User: The target is an MmcQ/YjbR family DNA-binding protein from Actinomycetes.

Target sequence: MATTEDIRRWAMALPEVGETSHFRFHVPVFQVRGRTFLGMGRDETTAVFCIDEQEANDAAAEDPAVFEAVRRPDARRSFLGLQVRLADVDDERVRELVERAWRQQAPKRLTR

Starting binder: SNGVIIVVLPMQLIPMSKDAEKRAGKKAAEELMKRFTELYDKLESEGKLKEVGNRIEFTPEGMEEMIKFLQ

Here is the predicted structure of the unmutated complex.
């Protein structure tokens, strides 16, 4: 099971990543040049990865007990990211999700 | 029914991005975050939202107010 510390280590190894905390629950939130790409759930057993919408929908269809595509509660129902139950996913896949979320949100010059 | 509760995750309540901060200015972004936090606290004090475990539960009225702000 990937822990918060594992996720922090993987995220902070990527270019221009900073850590902040959720404005209300103070759980870790990771940003690239100020854009949020990953945030821990309140009890840190889940995390939301701001990846591509199609990739999120594919994962949720593959295993809906583990993956849930989530949207903002706004009128447009804007896509937010993929919620993952960390206990049910290999660390390697979680590490890949960290990088994919970073790549999705990073300025293009950082991703070539 | 009159007992409806709308459940959201903490990450679903993100009032702004840093890209918006760069465009609108640092002061304007700080003011927006302050107003968002005040709305959250107001709704909680009015019983229109509460924090339950890893989730936030809204009444329909609370969610409507939050959605209007987030638009």
């Amino acid at each position: 099971m990937a822990t918060t510390e594992d996720i922090r280590r993987w995220a902070m190894a990527l270019p221009e990543v900073g850590e902040t905390s959720h404005f209300r629950f103070h759980v870790p939130v990771f940003q690239v040049r100020g854009r949020t790409f990953l945030g821990m759930g309140r009890d840190e057993t889940t995390a939301v990865f701001c990846i591509d919408e199609q990739e999120a929908n594919d994962a949720a269809a593959e295993d809906p007990a583990v993956f849930e595509a989530v949207r903002r509660p706004d009128a447009r129902r804007s896509f937010l990211g993929l919620q993952v139950r960390l206990a049910d996913v290999d660390d390697e896949r979680v590490r890949e999700l960290v990088e994919r979320a970073w790549r999705q949100q990073a300025p293009k010059r950082l991703t070539r | 029914s009159n007992g409806v509760i709308i459940v959201v995750l903490p990450m679903q309540l993100i009032p702004m991005s840093k890209d918006a901060e760069k465009r609108a200015g640092k002061k304007a972004a700080e003011e927006l975050m302050k107003r968002f936090t005040e709305l959250y606290d107001k709704l909680e004090s009015e019983g229109k939202l509460k924090e339950v475990g890893n989730r936030i539960e809204f009444t329909p009225e609370g969610m409507e107010e939050m959605i209007k702000f987030l638009q």

All structures here are computer models, and the effects on binding are predicted from them rather than measured.

Do the binder substitutions G53W and Q71M weaken the interaction with the target?

Expert: Yes, they are predicted to weaken it. Both put hydrophobic side chains in binder loops, and G53W removes a flexible glycine. Neither design has a reliable placement on the target, so contacts cannot explain the result. The starting design remains the reference, the best so far, on which each step builds.

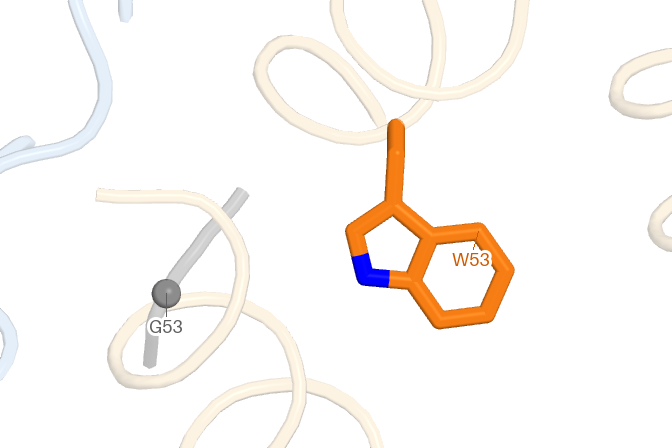
G53W is shown with the old binder laid onto the new pose, the old side chain gray and the new orange; target residues, blue in close-ups, are too distant to appear. Only one of the repeated predictions is pictured each time, with dashes for its possible hydrogen bonds; only those that persist from model to model count as bonds in the text.

User: Can you tell me whether L13Y, I56M and I67L damage the interface?

Expert: Yes, predicted binding suffers. Helix 1 gains an aromatic ring at position 13, while strand 2 and helix 3 each trade isoleucine for another hydrophobic residue. The binder's placement stays uncertain, leaving the cause open.

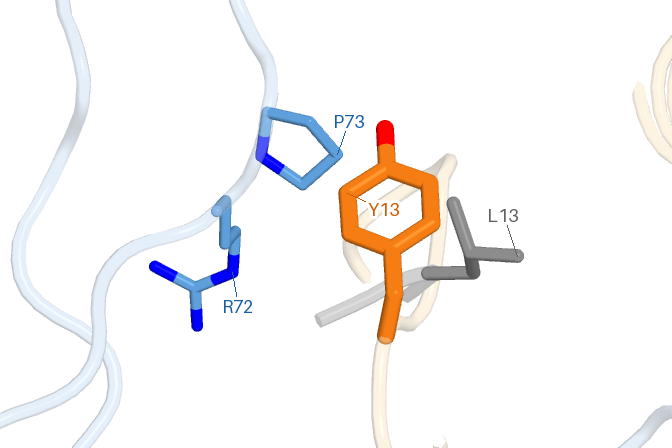
Binder substitution L13Y is shown near target R72 and P73.

User: Would a variant with M11Y and N54Y lose grip on the target?

Expert: Yes, its grip is expected to loosen. Bulky tyrosines replace a flexible methionine in helix 1 and a small polar loop residue, but there are no dependable contacts to implicate either.

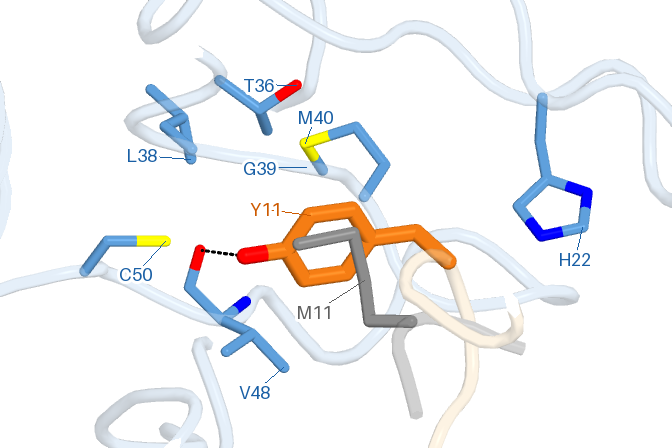
Binder M11Y appears among target H22, T36, L38, M40 and V48.

User: Do L13A, K18E, E51R and N54E weaken the interaction?

Expert: Yes, the modelled interaction weakens. Helix 1 loses a leucine, charges reverse there and in strand 1, and a loop gains an acid. Without a settled binding mode, these charges cannot be matched to target partners.

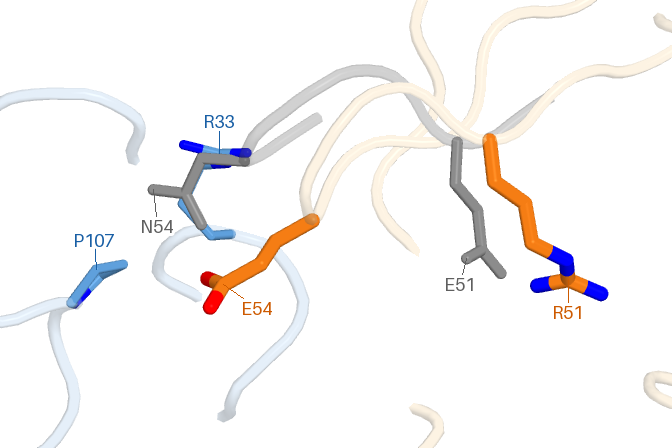
Binder N54E and E51R appear with target R33 and P107, the old binder laid onto the new pose.

User: Is the interface damaged by I56V and Q71N?

Expert: No, predicted binding holds about level. Each substitution trims one carbon and preserves the side chain's character, in strand 2 and at the C-terminus respectively. The placement remains unresolved, and neither is kept.

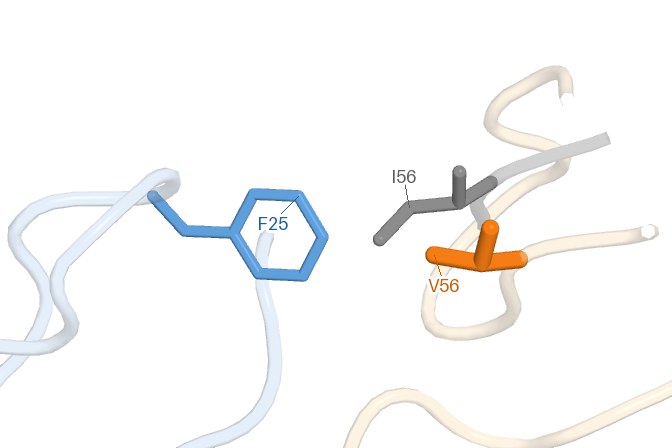
Binder I56V is shown beside target F25.

User: With F36L, E51Y and N54R, would the binder lose grip?

Expert: Yes, its computed grip loosens. Helix 2 loses an aromatic ring, strand 1 swaps an acid for tyrosine, and a loop gains positive charge. The models are too uncertain to say which matters.

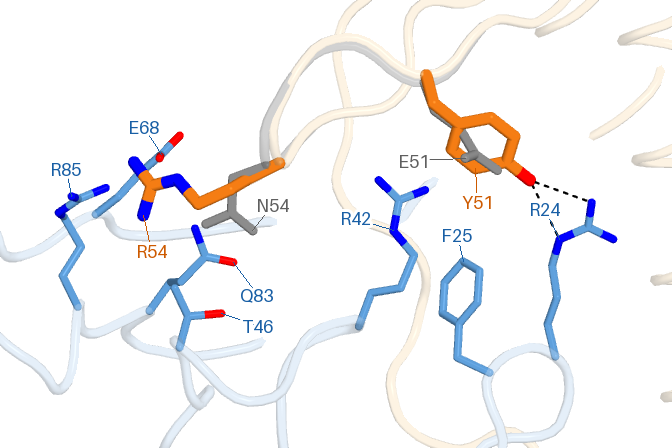
Binder N54R and E51Y appear with target R24, F25, R42, E68 and Q83, the old binder laid onto the new pose.

User: Do I14Y and L70E weaken the interaction?

Expert: No, it is predicted to be essentially unaffected. A larger ring in helix 1 and a new charge in helix 3 still leave the binder without a convincing position on the target. Neither is carried forward.

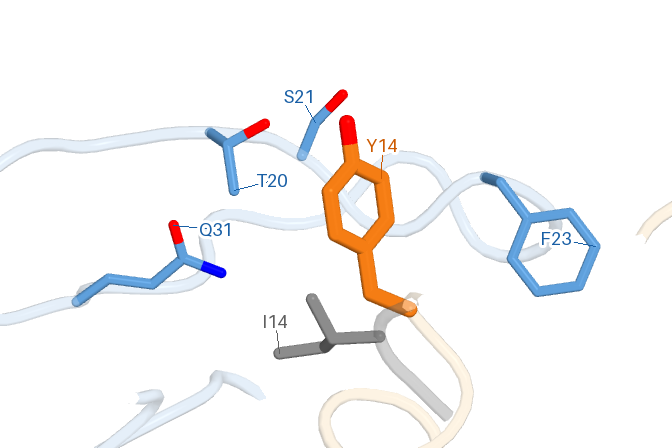
Binder I14Y appears with target T20, S21, F23 and Q31, the old binder laid onto the new pose.

User: Can you tell me whether K22Q and E44Q harm the interface?

Expert: Binding is expected to hold about where it is. Neutral glutamines replace charges in helices 1 and 2, with no trustworthy contacts before or after. The starting design is still the reference.

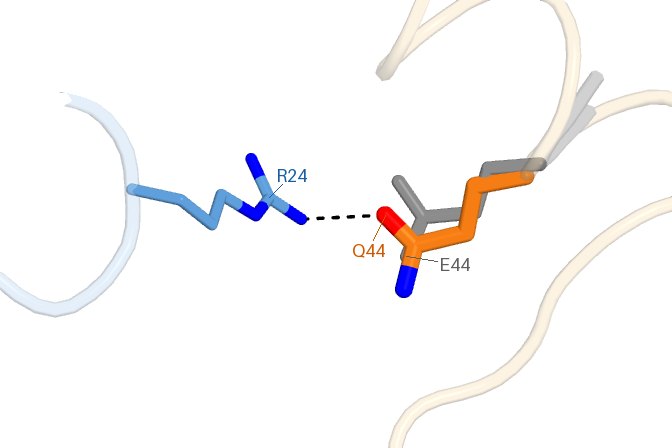
Binder E44Q is shown near target R24.

User: If the variant with K18I and M33H were made, would it lose grip?

Expert: No, its predicted grip tightens, and the binder now takes a well-defined position. Its I18 in helix 1 grazes target Q31, while H33 in helix 2 rests against target F23. Histidine's flat ring may suit that phenylalanine, and isoleucine may be easier to accommodate than a charged lysine, but their effects cannot be separated. Both enter the new reference.

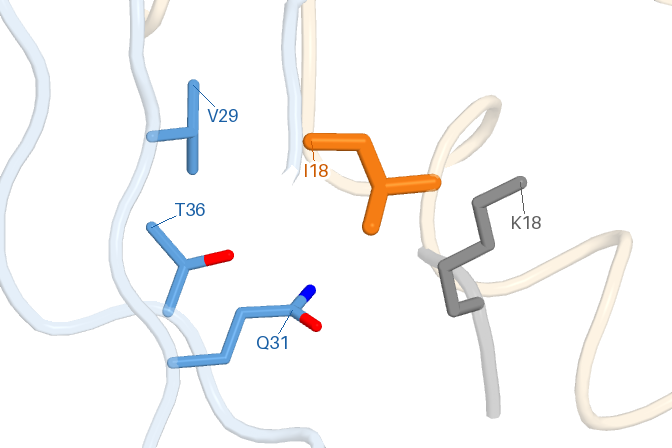
Binder K18I appears with target V29, Q31 and T36, the old binder laid onto the new pose.

User: Do S17D, K22L, Y40Q and I56L weaken the interaction?

Expert: Yes, the predicted weakening is large. In the reference, binder Y40 lies against target R24 and F25, binder I56 also meets F25, and binder K22 touches target G34; S17 has no steady partner. The variant loses its defined placement. Removing a ring and reshaping a hydrophobic side chain around F25 could be responsible, though no substitution is isolated.

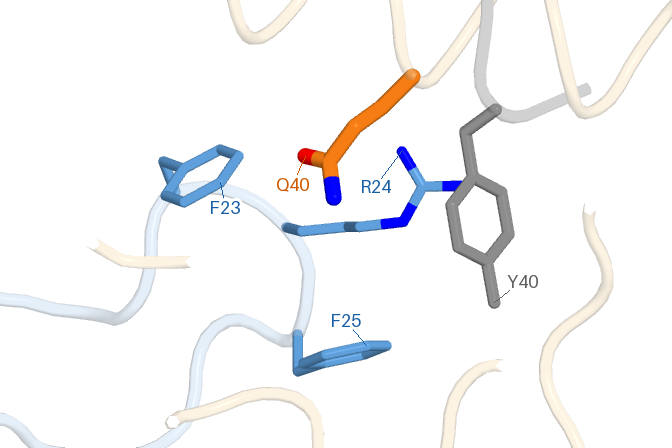
Binder Y40Q is shown with target F23, R24 and F25.

User: Would M11F and I56N damage the interface?

Expert: Yes, modelled binding suffers. Binder M11 nestles among target T36, L38, G39, V48 and L80, a largely nonpolar patch where a rigid ring may fit less well than flexible methionine. I56N meanwhile makes a partner of target F25 polar. Either could explain why the variant no longer docks reliably.

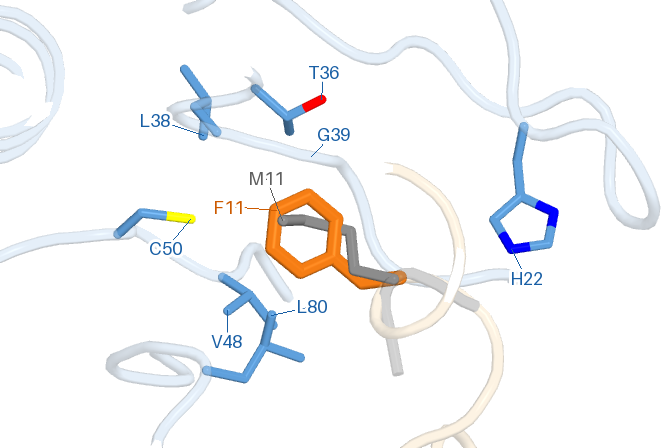
Binder M11F appears among target T36, L38, G39, V48 and L80.

User: Would the binder lose grip with P10L, Q12I, G53Q and I67D?

Expert: Yes, its grip is predicted to loosen sharply. In the reference, binder P10 touches target F25 and R42, and the binder's G53 backbone hydrogen-bonds to R42. Binder Q12 bonds to the backbone of target R71, and binder I67 meets target P73 and D74. Isoleucine cannot reproduce glutamine's side-chain hydrogen bond, and an aspartate might repel D74. These remain inferences, since the variant has no clear placement.

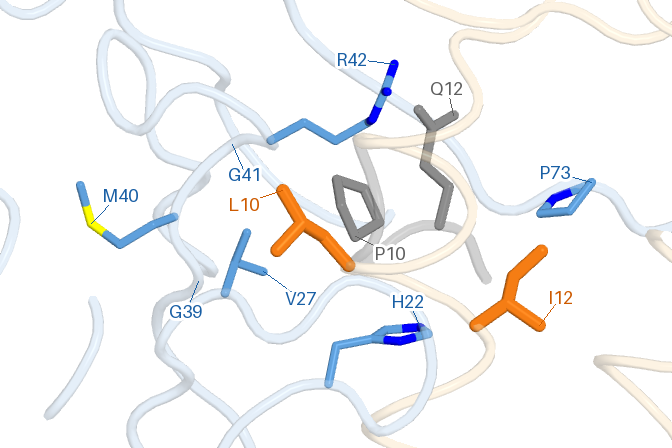
Binder P10L and Q12I appear with target H22, V27, M40, R42 and P73, the variant laid onto the reference pose.

User: Do L9M, L13K, D19A and K22A weaken the interaction?

Expert: Yes, the computed interaction is far weaker. All lie in helix 1. Beforehand, binder L9 touches target Q83, binder L13 meets target F25 and hydrogen-bonds through its backbone to target H22, and binder K22 and, faintly, D19 reach target G34. Afterwards, no dependable arrangement emerges. Putting lysine's charge beside F25 is one plausible cost.

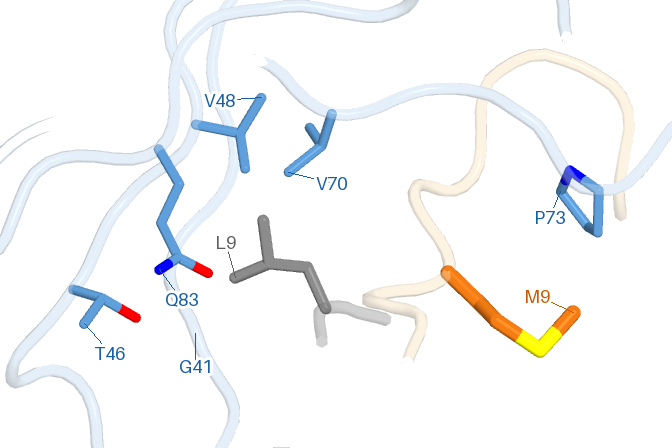
Binder L9M appears with target V48, V70, P73 and Q83, the variant laid onto the reference pose.

User: Can you tell me whether P10Y and P15Q damage the interface?

Expert: On the contrary, predicted binding benefits greatly. Where binder P10 meets target F25 and R42, Y10 lies against the hydrophobic F25, V27 and V29. Binder P15 has no steady partner, whereas Q15 hydrogen-bonds to the backbones of target G34 and T36 and to the T36 side chain. Proline lacks the backbone NH used in helical hydrogen bonds, so replacing both may also steady helix 1.

The binder shifts as well: its I5 gains target V70, and its V7 gains target G39 and M40. Its L9 leaves target Q83, and its Q12 leaves target R71 and L80. The credit belongs to the pair, which joins the reference.

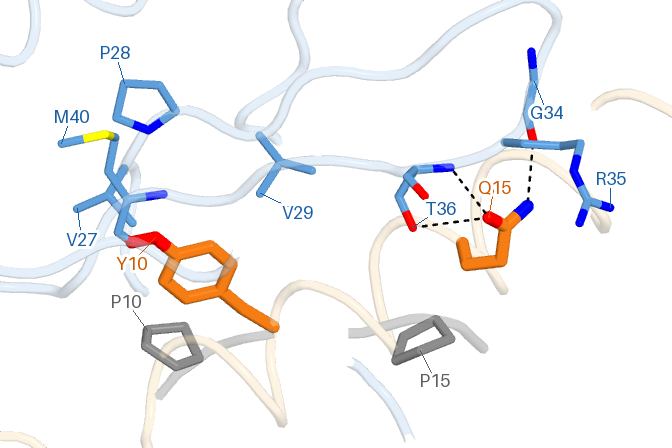
Binder P10Y and P15Q are shown with target V27, V29, G34 and T36.

User: Would a variant carrying Y40D and L70T lose grip?

Expert: Yes, a much looser grip is expected. Binder Y40 covers target R24 and F25, and binder L70 rests on target P73. With shorter, polar replacements, the placement becomes uncertain. Aspartate could in principle pair with R24, but the lost nonpolar surface may matter more.

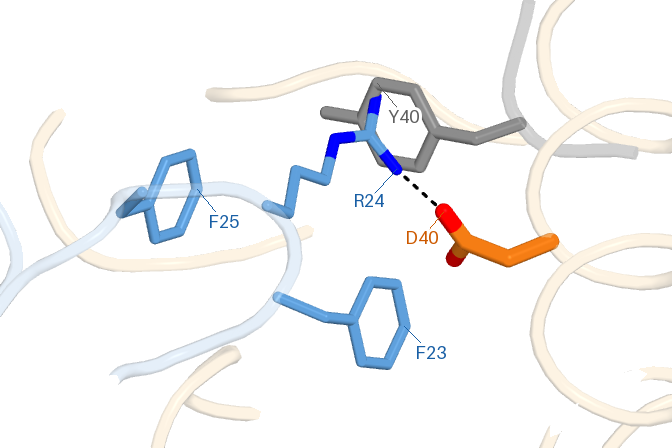
Binder Y40D is shown beside target F23, R24 and F25.

User: Do I5P, S17T, A24V and T37D weaken the interaction?

Expert: No, the modelled interaction tightens. Binder positions 17 and 37 previously lack steady partners. Now T17 touches target F23, perhaps through its added methyl group, and D37 makes a salt bridge and a backbone hydrogen bond with target R24, which gives up its bridge to binder E44. Binder Y10 also gains contact with F23 and a hydrogen bond to its backbone.

Binder P5 only brushes target Q83, whereas I5 meets both V70 and Q83, and binder position 24 has no steady contact either way. The gains around F23 and R24 plausibly outweigh the losses. All four substitutions pass into the reference.

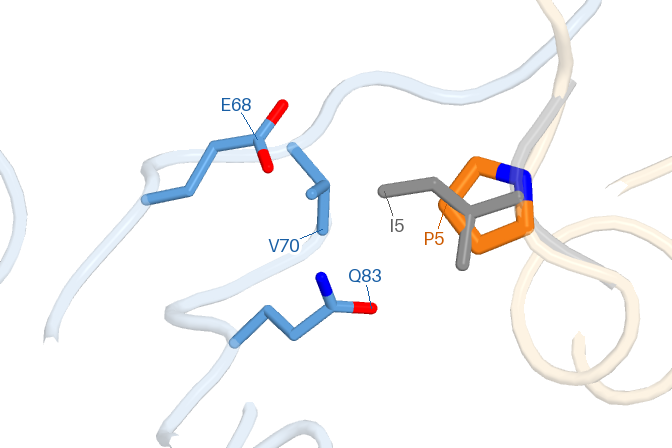
Binder I5P is shown with target E68, V70 and Q83.

User: Is the interface damaged by Y10H, I14V and M63W?

Expert: No, binding is predicted to benefit. Binder H10 keeps tyrosine's neighbours, target F23, F25, V27 and V29, though not its hydrogen bond. The smaller binder V14 still meets target T20, F23, V29 and T36. In helix 3, M63 only skims target P73 and R77, while W63 settles against P73; aromatic faces often suit proline rings.

Elsewhere, binder V8 gains target R72 and P73, and binder Q12 also reaches P73. Binder D37 loses its backbone bond to target R24, and binder R55 its salt bridge to target E68. Fuller enclosure of P73 may explain the gain, and the three substitutions are kept together.

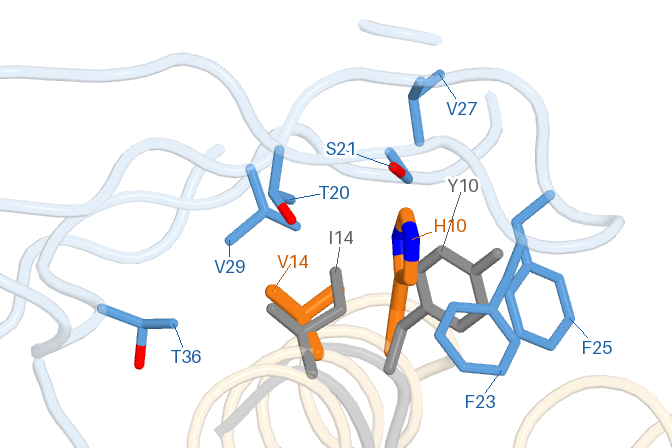
Binder Y10H and I14V appear among target T20, F23, F25, V27, V29 and T36.

User: If H10W and T17F were introduced, would the binder lose grip?

Expert: Yes, its predicted grip loosens. Binder W10 retains target F25, V27 and V29, adding H22 and a hydrogen bond to the V27 backbone, and binder H33 bonds to H22. However, binder positions 10 and 17 both lose target F23, leaving F17 without a steady partner. Binder V7 also loses target V48, and binder V8 loses target R72 and P73. The larger rings may displace helix 1, and the reference stands.

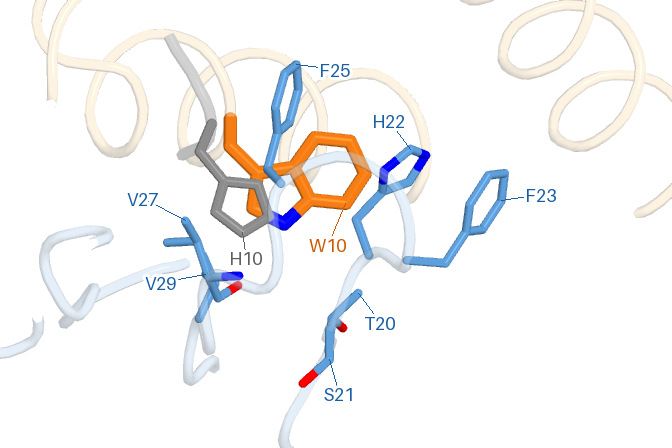
Binder H10W is shown with target H22, F23, F25, V27 and V29.

User: Which design comes out best, and what does this target want from a binder?

Expert: The best carries I5P, Y10H following P10Y, I14V, P15Q, S17T, K18I, A24V, M33H, T37D and M63W. It is predicted to bind far better than the start, with a confidently modelled interface.

Its sequence: SNGVPIVVLHMQLVQMTIDAEKRVGKKAAEELHKRFDELYDKLESEGKLKEVGNRIEFTPEGWEEMIKFLQ

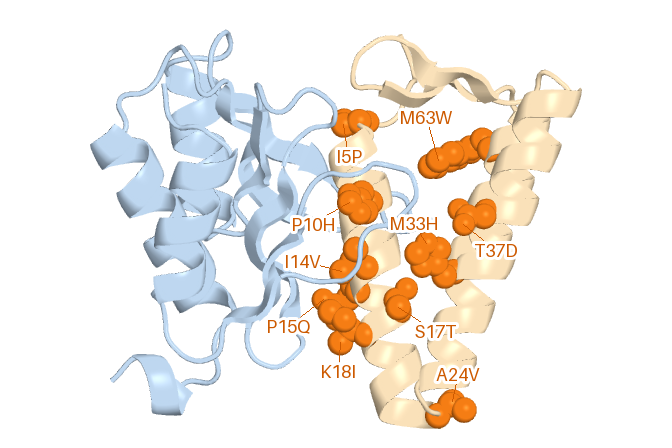
The whole complex shows the target in pale blue and the binder in pale orange, with side chains that differ from the start as orange spheres.

The predictions favor a largely hydrophobic face on helix 1. Binder V7, V8 and a flexible M11 cover the target surface around L38, V48 and L80. A moderate ring, histidine or tyrosine, at binder position 10 and a branched hydrophobic residue at 14 meet target F23 and V29, while glutamine at 15 supplies hydrogen bonds to target G34 and T36.

They also favor surrounding target F23 and F25 with binder I6, L13, T17, H33, F36, Y40 and I56, and offering target R24 acids at binder positions 37 and 41. Binder N54 hydrogen-bonds to target D43, and the nonpolar W63, I67 and L70 of helix 3 cover target P73 and D74.

Because substitutions come in groups, the cautions are tentative. The predictions lean against prolines at binder positions 10 and 15, aromatic rings at 11, oversized rings at 10 and 17 together, loss of the ring at 40, and polar or charged replacements at 13, 56 and 67.